# Reading a binder interface on UPF0235 protein H2LOC_003170

The target is UPF0235 protein H2LOC_003170 from Methylocystaceae; the chain shown may be one domain of it. The binder is a 94-residue minibinder.

Target sequence: MAEPQAAWIAESDGVALWLRLTPKGGRDALEGVEQLSDGRSVVKARVRAAPEDGRANAALVELVAKALDTSKSAVSVVGGHTSRVKKLFIAGDAARIVKALAARLTPENH

Starting binder sequence: SIRAFYERVLRRVIAALRAFEAGEISPAELDARLAVEGDRLDAQAKRGGRLFPELFAIMEVVRYYASDAAEEGTEEAYQALLEKAREKRRRLEQ

Predicted starting complex, target first:
């Protein structure tokens, strides 16, 4: 019984979101969903900020908050602390957040 | 024990940094070794929190530089990783 690996999952108080962060990436952008070699789906993200002193993580939180029209305090890194692949939690109305993620990151209905 | 766990992770991280500085392993191999240790740290952190947050932070920084150097393959990216590896290894050994 194989379960699809989704880049985000609705929870009762918000949304869990997995993403791969590229710091010093030339721009601040969420670049869509990619599949990792182990089958997990993640959102590609890049930020201009360097990785030192928490700067890339701070830029990531701000980028996600802006993309979802929510406060920075609603967005937290909750896993993958040494990894490029991070788990975030976005507190709030899960249905709204999922809709915003899907609209921004999987917009095409072929 | 928890202290012995962190001491073993620390030794392996320092050994990986030294091997890279000596030219014995590539940026990709450095990242792969640190990924194994990062998985161990994340598993322990689920049970007891991040008891040595500086180790997590150092590994995160080195892994960003290592993956960047492995992907770009430029001399500039390699030298940036090398400087970072030396800096962080010295800090861990203090």

Every structure and every binding outcome below was computed, not measured, so each effect is a prediction read from models.

The target site is mostly loop. Pro23 and Pro51 offer greasy surface, Glu52 and Asp53 carry negative charge, and Lys24, Arg84 and Lys86 carry positive charge. His81, Thr82 and Ser83 form a more polar stretch, with Asn57 on a nearby helix.

The starting binder met this surface mainly through its third helix. Phe56 sat against His81 and Thr82, Met59 against Thr82, Val61 against Pro51 and Glu52, and Tyr64 against Pro23, Pro51 and Arg84. Glu60 paired with Lys86, and Glu71 with Arg20 and Arg84. On helix 4, Lys84 paired with Glu52. Both chains have an Arg84 at some point, so its owner is stated wherever confusion is possible.

## 1. P27L + V61F + R63M

This variant's predicted grip on the target was far looser than before, so the starting design remained the incumbent. Val61 had packed on the target's Pro51 and Glu52, and Arg63 on Thr82 and Ser83, while Pro27 on helix 2 had no steady contact. The model found no reliable placement for the variant, so its new contacts cannot be read. Phe61 may have been too bulky for its spot, but the three mutations were not separated.

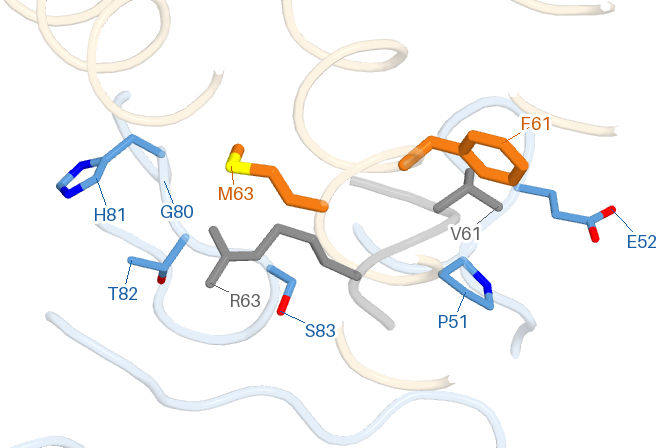
Close-up of V61F and R63M, with old side chains in gray, new ones in orange, and target residues including Pro51, Glu52, Thr82 and Ser83 in blue. Here and below, any dashes link polar atoms that lie close in one sampled model; a bond that most other predictions lack is treated as absent in the text.

## 2. E60F + K84R

With E60F + K84R in place, the binder was predicted to outbind the incumbent by a wide margin, and it became the new incumbent. On helix 3, Glu60 had hydrogen-bonded to Asn57, paired with Lys86 and packed on Thr82. Phe60 gave up the polar links but packed on Pro23, Pro51, Thr82, Ser83, Arg84 and Lys86. The binder's new Arg84 kept the salt bridge to Glu52 that Lys84 had made. The broad contact of a large aromatic ring probably helped, though this pair alone does not divide the credit.

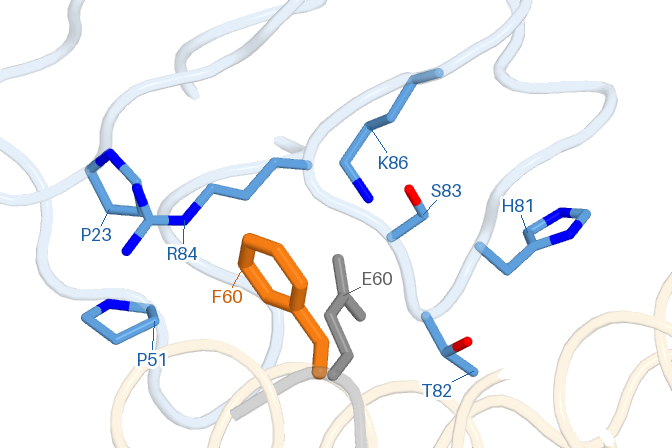
Close-up of E60F beside the target's Pro23, Pro51, Thr82, Ser83, Arg84 and Lys86.

## 3. L51M

In the presence of L51M, predicted binding to the target appeared essentially unaffected, and the incumbent stayed. Residue 51 lies in a loop and had no steady target contact as either leucine or methionine. Elsewhere, Arg50 gained packing on His81 and Glu71 a salt bridge to the target's Arg84, while Tyr64 lost its packing on Lys24 and a backbone hydrogen bond to Arg84. Swapping one greasy side chain for another away from the target would be expected to matter little.

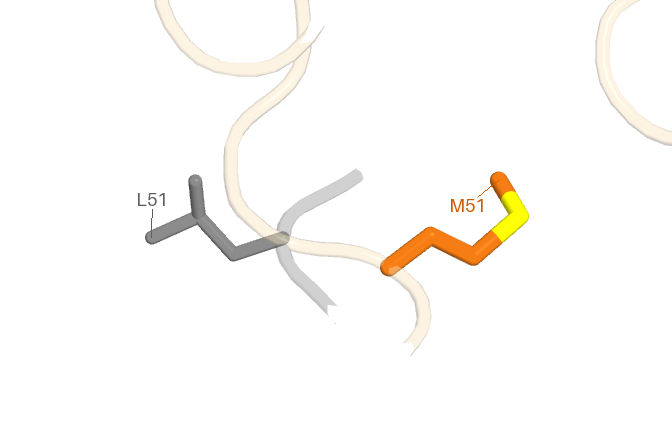
Close-up of L51M, with the old binder laid onto the new pose and no target residue close enough to be drawn.

## 4. D42H + D68E

This variant's predicted grip was looser than before, and the incumbent was kept. Asp42, on helix 2, had packed on Gly79 and hydrogen-bonded to His81 and to the backbone of Gly80. His42 only grazed Val78, Gly79 and His81. Asp68 had been just within reach of the target's Arg84, and Glu68 made no steady contact. Losing the compact, charged aspartate at 42 is a likely factor, but D68E may have contributed.

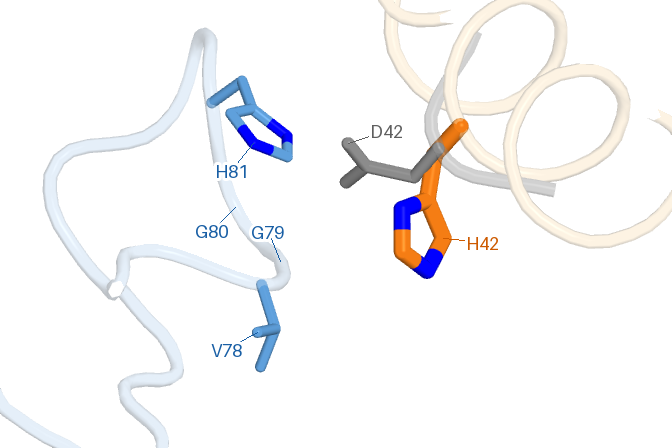
Close-up of D42H beside the target's Val78, Gly79, Gly80 and His81.

## 5. D42M + Y64R

With D42M + Y64R in place, the binder was predicted to underperform the incumbent badly, and it was not carried forward. Asp42 had supplied the hydrogen bonds at Gly80 and His81; Tyr64, on helix 3, had packed on Pro23, Lys24, Pro51 and Arg84. The variant had no trustworthy pose, so what replaced those contacts is unknown. One plausible problem is charge: Arg64 would put a positive group near the target's Lys24 and Arg84.

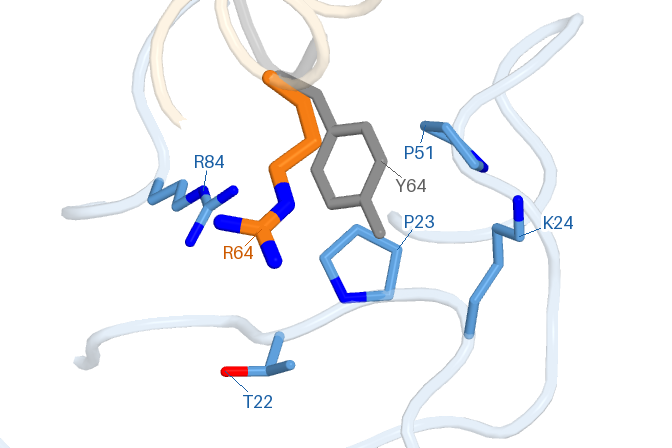
Close-up of Y64R, with the variant laid onto the earlier design's pose, near the target's Pro23, Lys24, Pro51 and Arg84.

## 6. F56Y + V61K + D68Y

In the presence of these three mutations, predicted binding appeared greatly diminished, and the incumbent stayed. The local contacts looked healthy: Tyr56 touched His81 and Thr82, where Phe56 had touched only His81, and Lys61 kept Val61's packing on Pro51 and Glu52 while adding a salt bridge to Glu52. Tyr68, however, made no steady contact, and the binder's Arg84 lost its own salt bridge to Glu52. Lys61 may have competed with Arg84 for that one negative charge, though this hardly accounts for so large a drop.

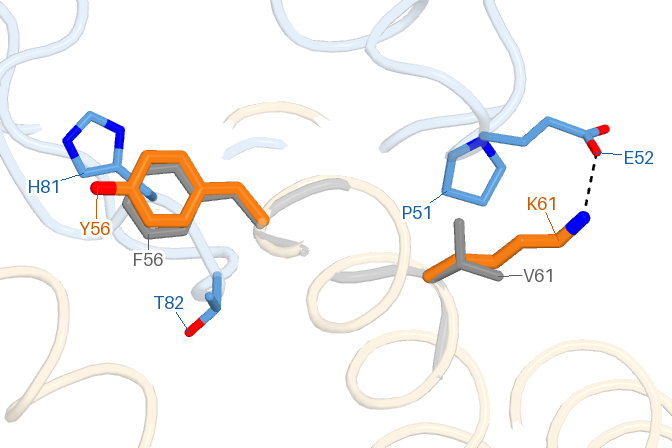
Close-up of F56Y and V61K beside the target's Pro51, Glu52, His81 and Thr82.

## 7. G38F + F56Q

This variant's predicted grip was far looser than before, leaving the incumbent in place. Gly38, on helix 2, had come only marginally close to Thr82, and Phe56 had packed on His81. No dependable pose emerged, so the contacts offer no direct explanation. Phenylalanine is far larger than glycine, and crowding at 38 is one possibility.

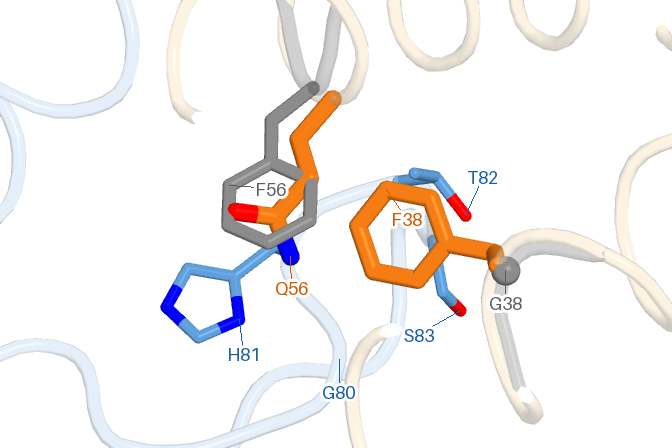
Close-up of G38F and F56Q, with the variant laid onto the earlier design's pose, near the target's Gly80, His81, Thr82 and Ser83.

## 8. F60M

With F60M in place, the binder was predicted to fall far short of the incumbent, which was retained. This was a single mutation, so the effect belongs to position 60. Phe60 had spanned six target residues; Met60 kept only Thr82 and Lys86, losing Pro23, Pro51, Ser83 and Arg84. Ser67 also lost a hydrogen bond to the target's Arg84. Methionine is greasy too, which suggests that the aromatic ring itself mattered.

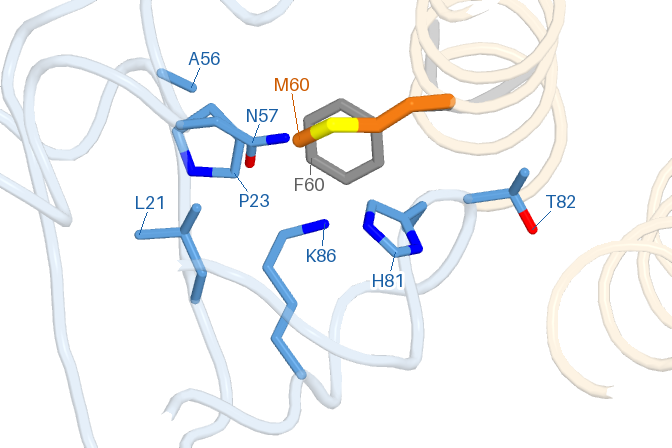
Close-up of F60M near the target's Pro23, Asn57, Thr82 and Lys86.

## 9. L34K + G38A + R91N

In the presence of these mutations, predicted binding appeared severely diminished, and the incumbent stayed. None of the original residues had been a major contact: Leu34 had no steady one, Gly38 came only marginally close to Thr82, and Arg91, on helix 4, to Asp53. The variant gave no reliable pose, so the cause is unclear. R91N did remove a positive charge near an acidic residue, which may have hurt.

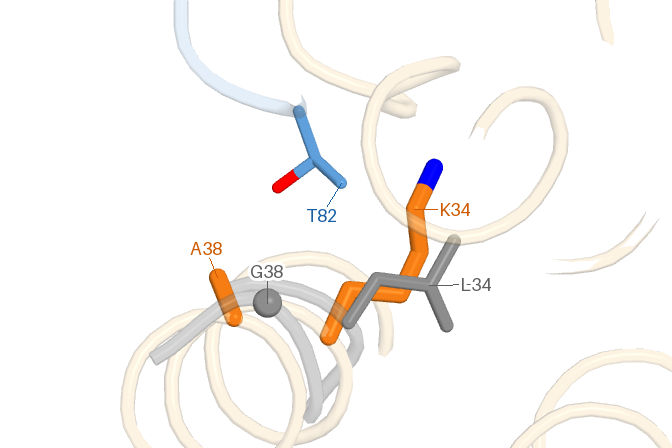
Close-up of L34K and G38A, with the variant laid onto the earlier design's pose, near the target's Thr82.

## 10. V61A

This variant's predicted grip was much tighter than before, and it became the incumbent. Ala61 still packed on Pro51 and Glu52, as Val61 had. Around it, Ala57 gained packing on Asp53, and Tyr65 gained packing on Pro51 and Glu52, while Tyr64 lost its backbone hydrogen bond to the target's Arg84. The smaller side chain may have left its neighbors more room to engage.

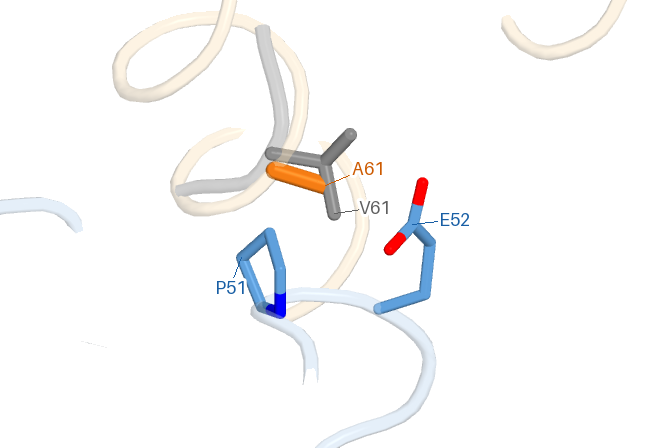
Close-up of V61A beside the target's Pro51 and Glu52.

## 11. L34M + R63K + R91F

With these three mutations in place, the binder was predicted to underperform the incumbent by a wide margin, and it was dropped. Arg63 had packed on Thr82 and hydrogen-bonded to both its side chain and its backbone; Lys63 merely brushed it. Arg91 had formed a salt bridge with Asp53, which uncharged Phe91 could not replace. Leu34 had made only marginal contact with Thr82, and Met34 made none that held. The lost polar links plausibly explain the result, but not which loss weighed most.

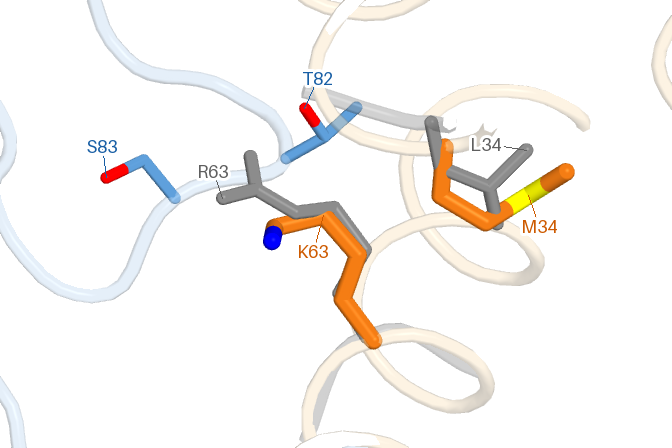
Close-up of L34M and R63K beside the target's Thr82 and Ser83.

## 12. F56N

In the presence of F56N, predicted binding appeared about the same, and the incumbent was kept. Phe56 had packed on His81, and so did Asn56, despite being smaller and polar. With that contact preserved, position 56 seemed tolerant of the change.

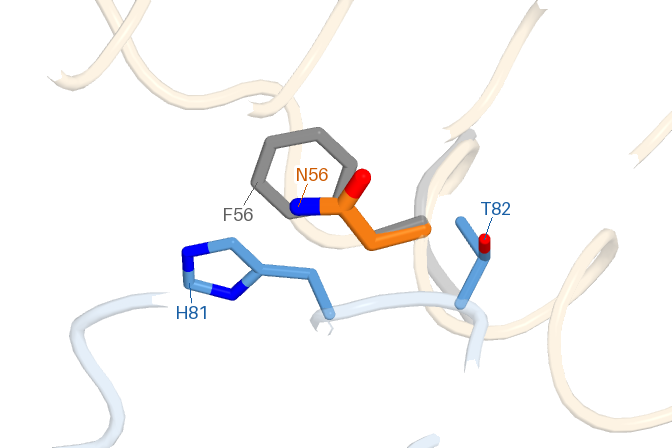
Close-up of F56N near the target's His81 and Thr82.

## 13. F56M + Y64V + S67E

This variant's predicted grip was tighter than before, and it became the incumbent. Met56 packed on His81 and also Thr82. Val64 kept Tyr64's packing on Pro23 and Pro51 but lost Lys24. Ser67 had barely reached the target's Arg84, whereas Glu67 formed a salt bridge with it. Asp68 gained salt bridges to Lys24 and Arg84, and Tyr65 lost its packing on Pro51. Added negative charge facing a basic patch is a sensible explanation, although the three mutations were never tested apart.

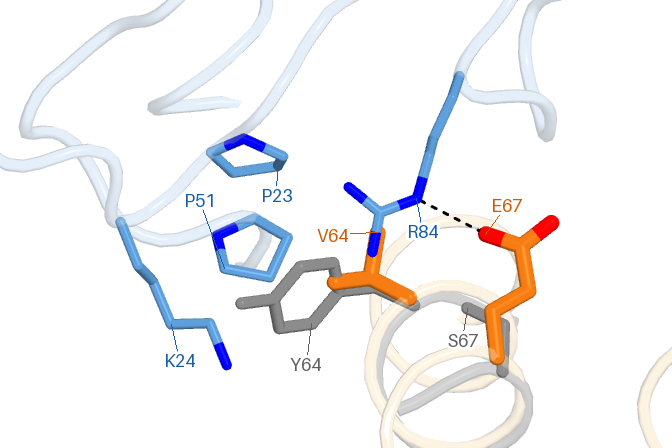
Close-up of Y64V and S67E beside the target's Pro23, Lys24, Pro51 and Arg84.

## 14. D42T + A57L + K88Y

With these mutations in place, the binder was predicted to underperform the incumbent, which stayed. Asp42 had packed on Gly79 and hydrogen-bonded to the backbone of Gly80 and His81; Thr42 held no steady contact. Leu57 packed on Gly54 instead of Asp53, and Tyr88, on helix 4, packed on Glu52, which Lys88 had scarcely reached. Arg63 lost its packing on Thr82 and its hydrogen bond to that side chain. Losing aspartate's charge at 42 may have cost more than Tyr88 returned, but the effects are mixed together.

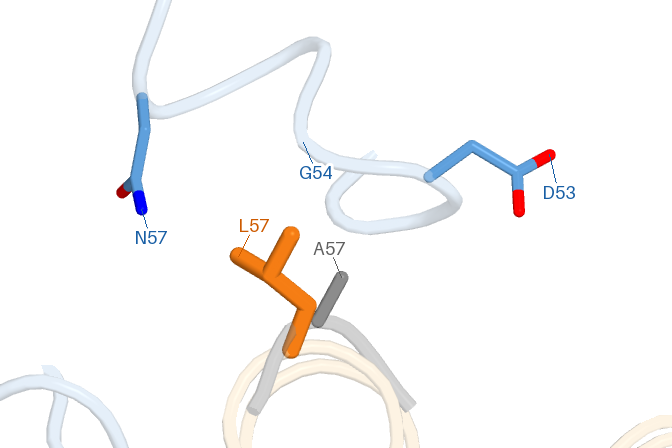
Close-up of A57L near the target's Asp53, Gly54 and Asn57.

## 15. A61W

In the presence of A61W, predicted binding appeared greatly diminished, and the incumbent was kept. Trp61 packed on the same Pro51 and Glu52 as Ala61. Val64 even gained a backbone hydrogen bond to the target's Arg84, but Tyr65 lost its hydrogen bond to Glu52. The large side chain probably crowded its surroundings, since it brought no new target contact of its own.

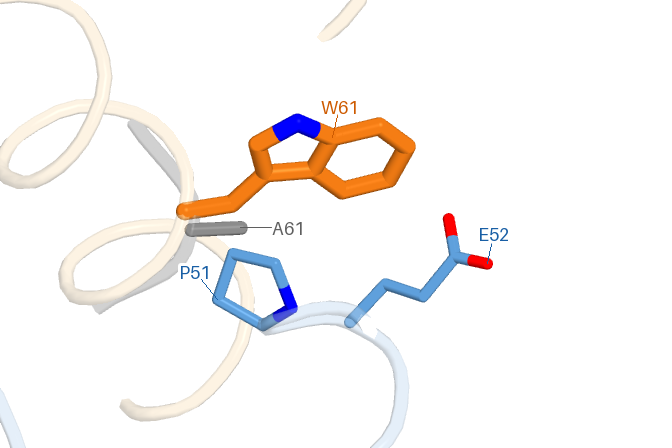
Close-up of A61W beside the target's Pro51 and Glu52.

## 16. F60Q

This variant's predicted grip was looser than before, so the incumbent remained. Gln60 hydrogen-bonded to Asn57 and Lys86 and packed on Thr82, but lost Phe60's contact with Pro23, Pro51, Ser83 and Arg84. Arg63 also lost its hydrogen bond to the backbone of Thr82. The new polar links apparently did not repay the loss of aromatic packing.

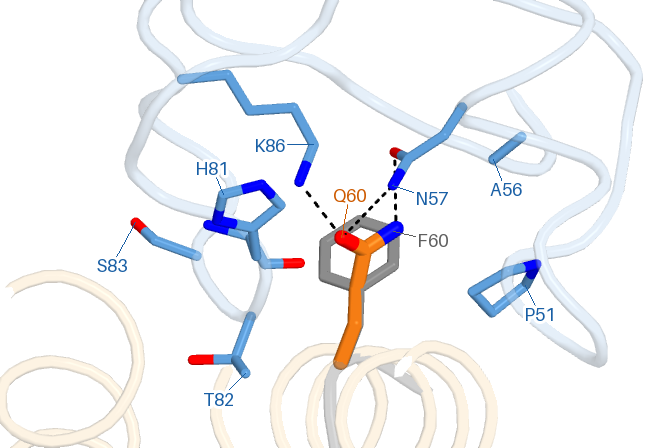
Close-up of F60Q near the target's Pro51, Asn57, Thr82 and Lys86.

## 17. M59L + F60Q + V64F

With these mutations in place, the binder was predicted to fall far below the incumbent, which was retained. Leu59 kept Met59's packing on Thr82. Gln60 packed on Pro51 and Thr82 and hydrogen-bonded to Asn57, a narrower reach than Phe60's. Phe64 touched Pro23, Lys24, Pro51 and Arg84, two more residues than Val64. Asp42 gained a hydrogen bond to His81 and Lys88 a salt bridge to Glu52, but Ala61 lost its packing on Pro51 and Glu52, and Arg63 its hydrogen bond to the backbone of Thr82. Losing the ring at 60 again fits the decline; the parts played by M59L and V64F remain open.

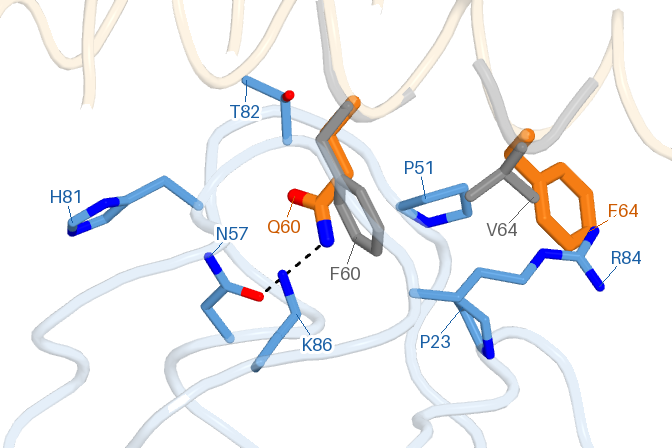
Close-up of F60Q and V64F near the target's Pro23, Pro51, Asn57, Arg84 and Lys86.

## The resulting design

The overall best was the variant from section 13, which carried F56M + E60F + V61A + Y64V + S67E + K84R relative to the start. It was predicted to bind far better than the starting design.

Final binder sequence: SIRAFYERVLRRVIAALRAFEAGEISPAELDARLAVEGDRLDAQAKRGGRLFPELMAIMFAVRVYAEDAAEEGTEEAYQALLERAREKRRRLEQ

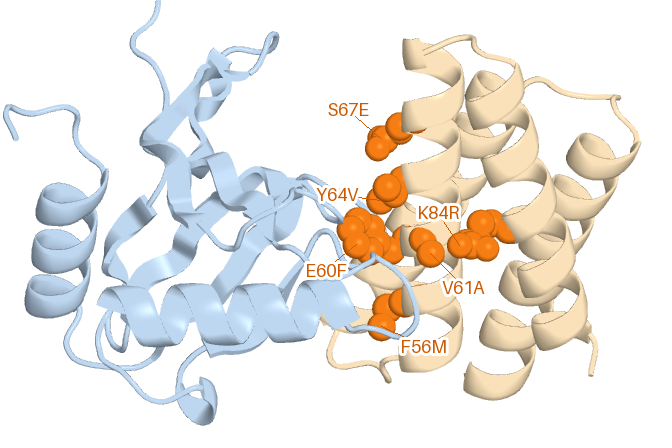
The whole final complex, with the target in pale blue, the binder in pale orange, and side chains that differ from the start as orange spheres.

## What this target wants from a binder

The predictions favor a third helix that lays an aromatic ring across the center of the site. Position 60 is the clearest case: phenylalanine reached from Pro23 and Pro51 to Lys86, and both methionine and glutamine did worse when tested alone.

Next to it, position 61 should stay small. Alanine improved on valine, and tryptophan reversed the benefit; the phenylalanine and lysine variants also did poorly, though alongside other mutations.

Charge should be matched around the rim. Acidic side chains at 67 and 68 suit the target's Lys24 and Arg84, while basic ones at 84 and 91 suit Glu52 and Asp53. This support is less certain, because those positions always changed in company. The same doubt applies to keeping Asp42 for the Gly80 and His81 backbone and Arg63 for Thr82, although every variant that replaced either one fared worse.

Position 56 looks more forgiving: asparagine matched phenylalanine, and methionine sat in the best design. Position 64 accepted valine against the two prolines, while arginine there appeared in a failed combination. The main things to avoid are bulk at 61, loss of the ring at 60, and charges that face their own kind.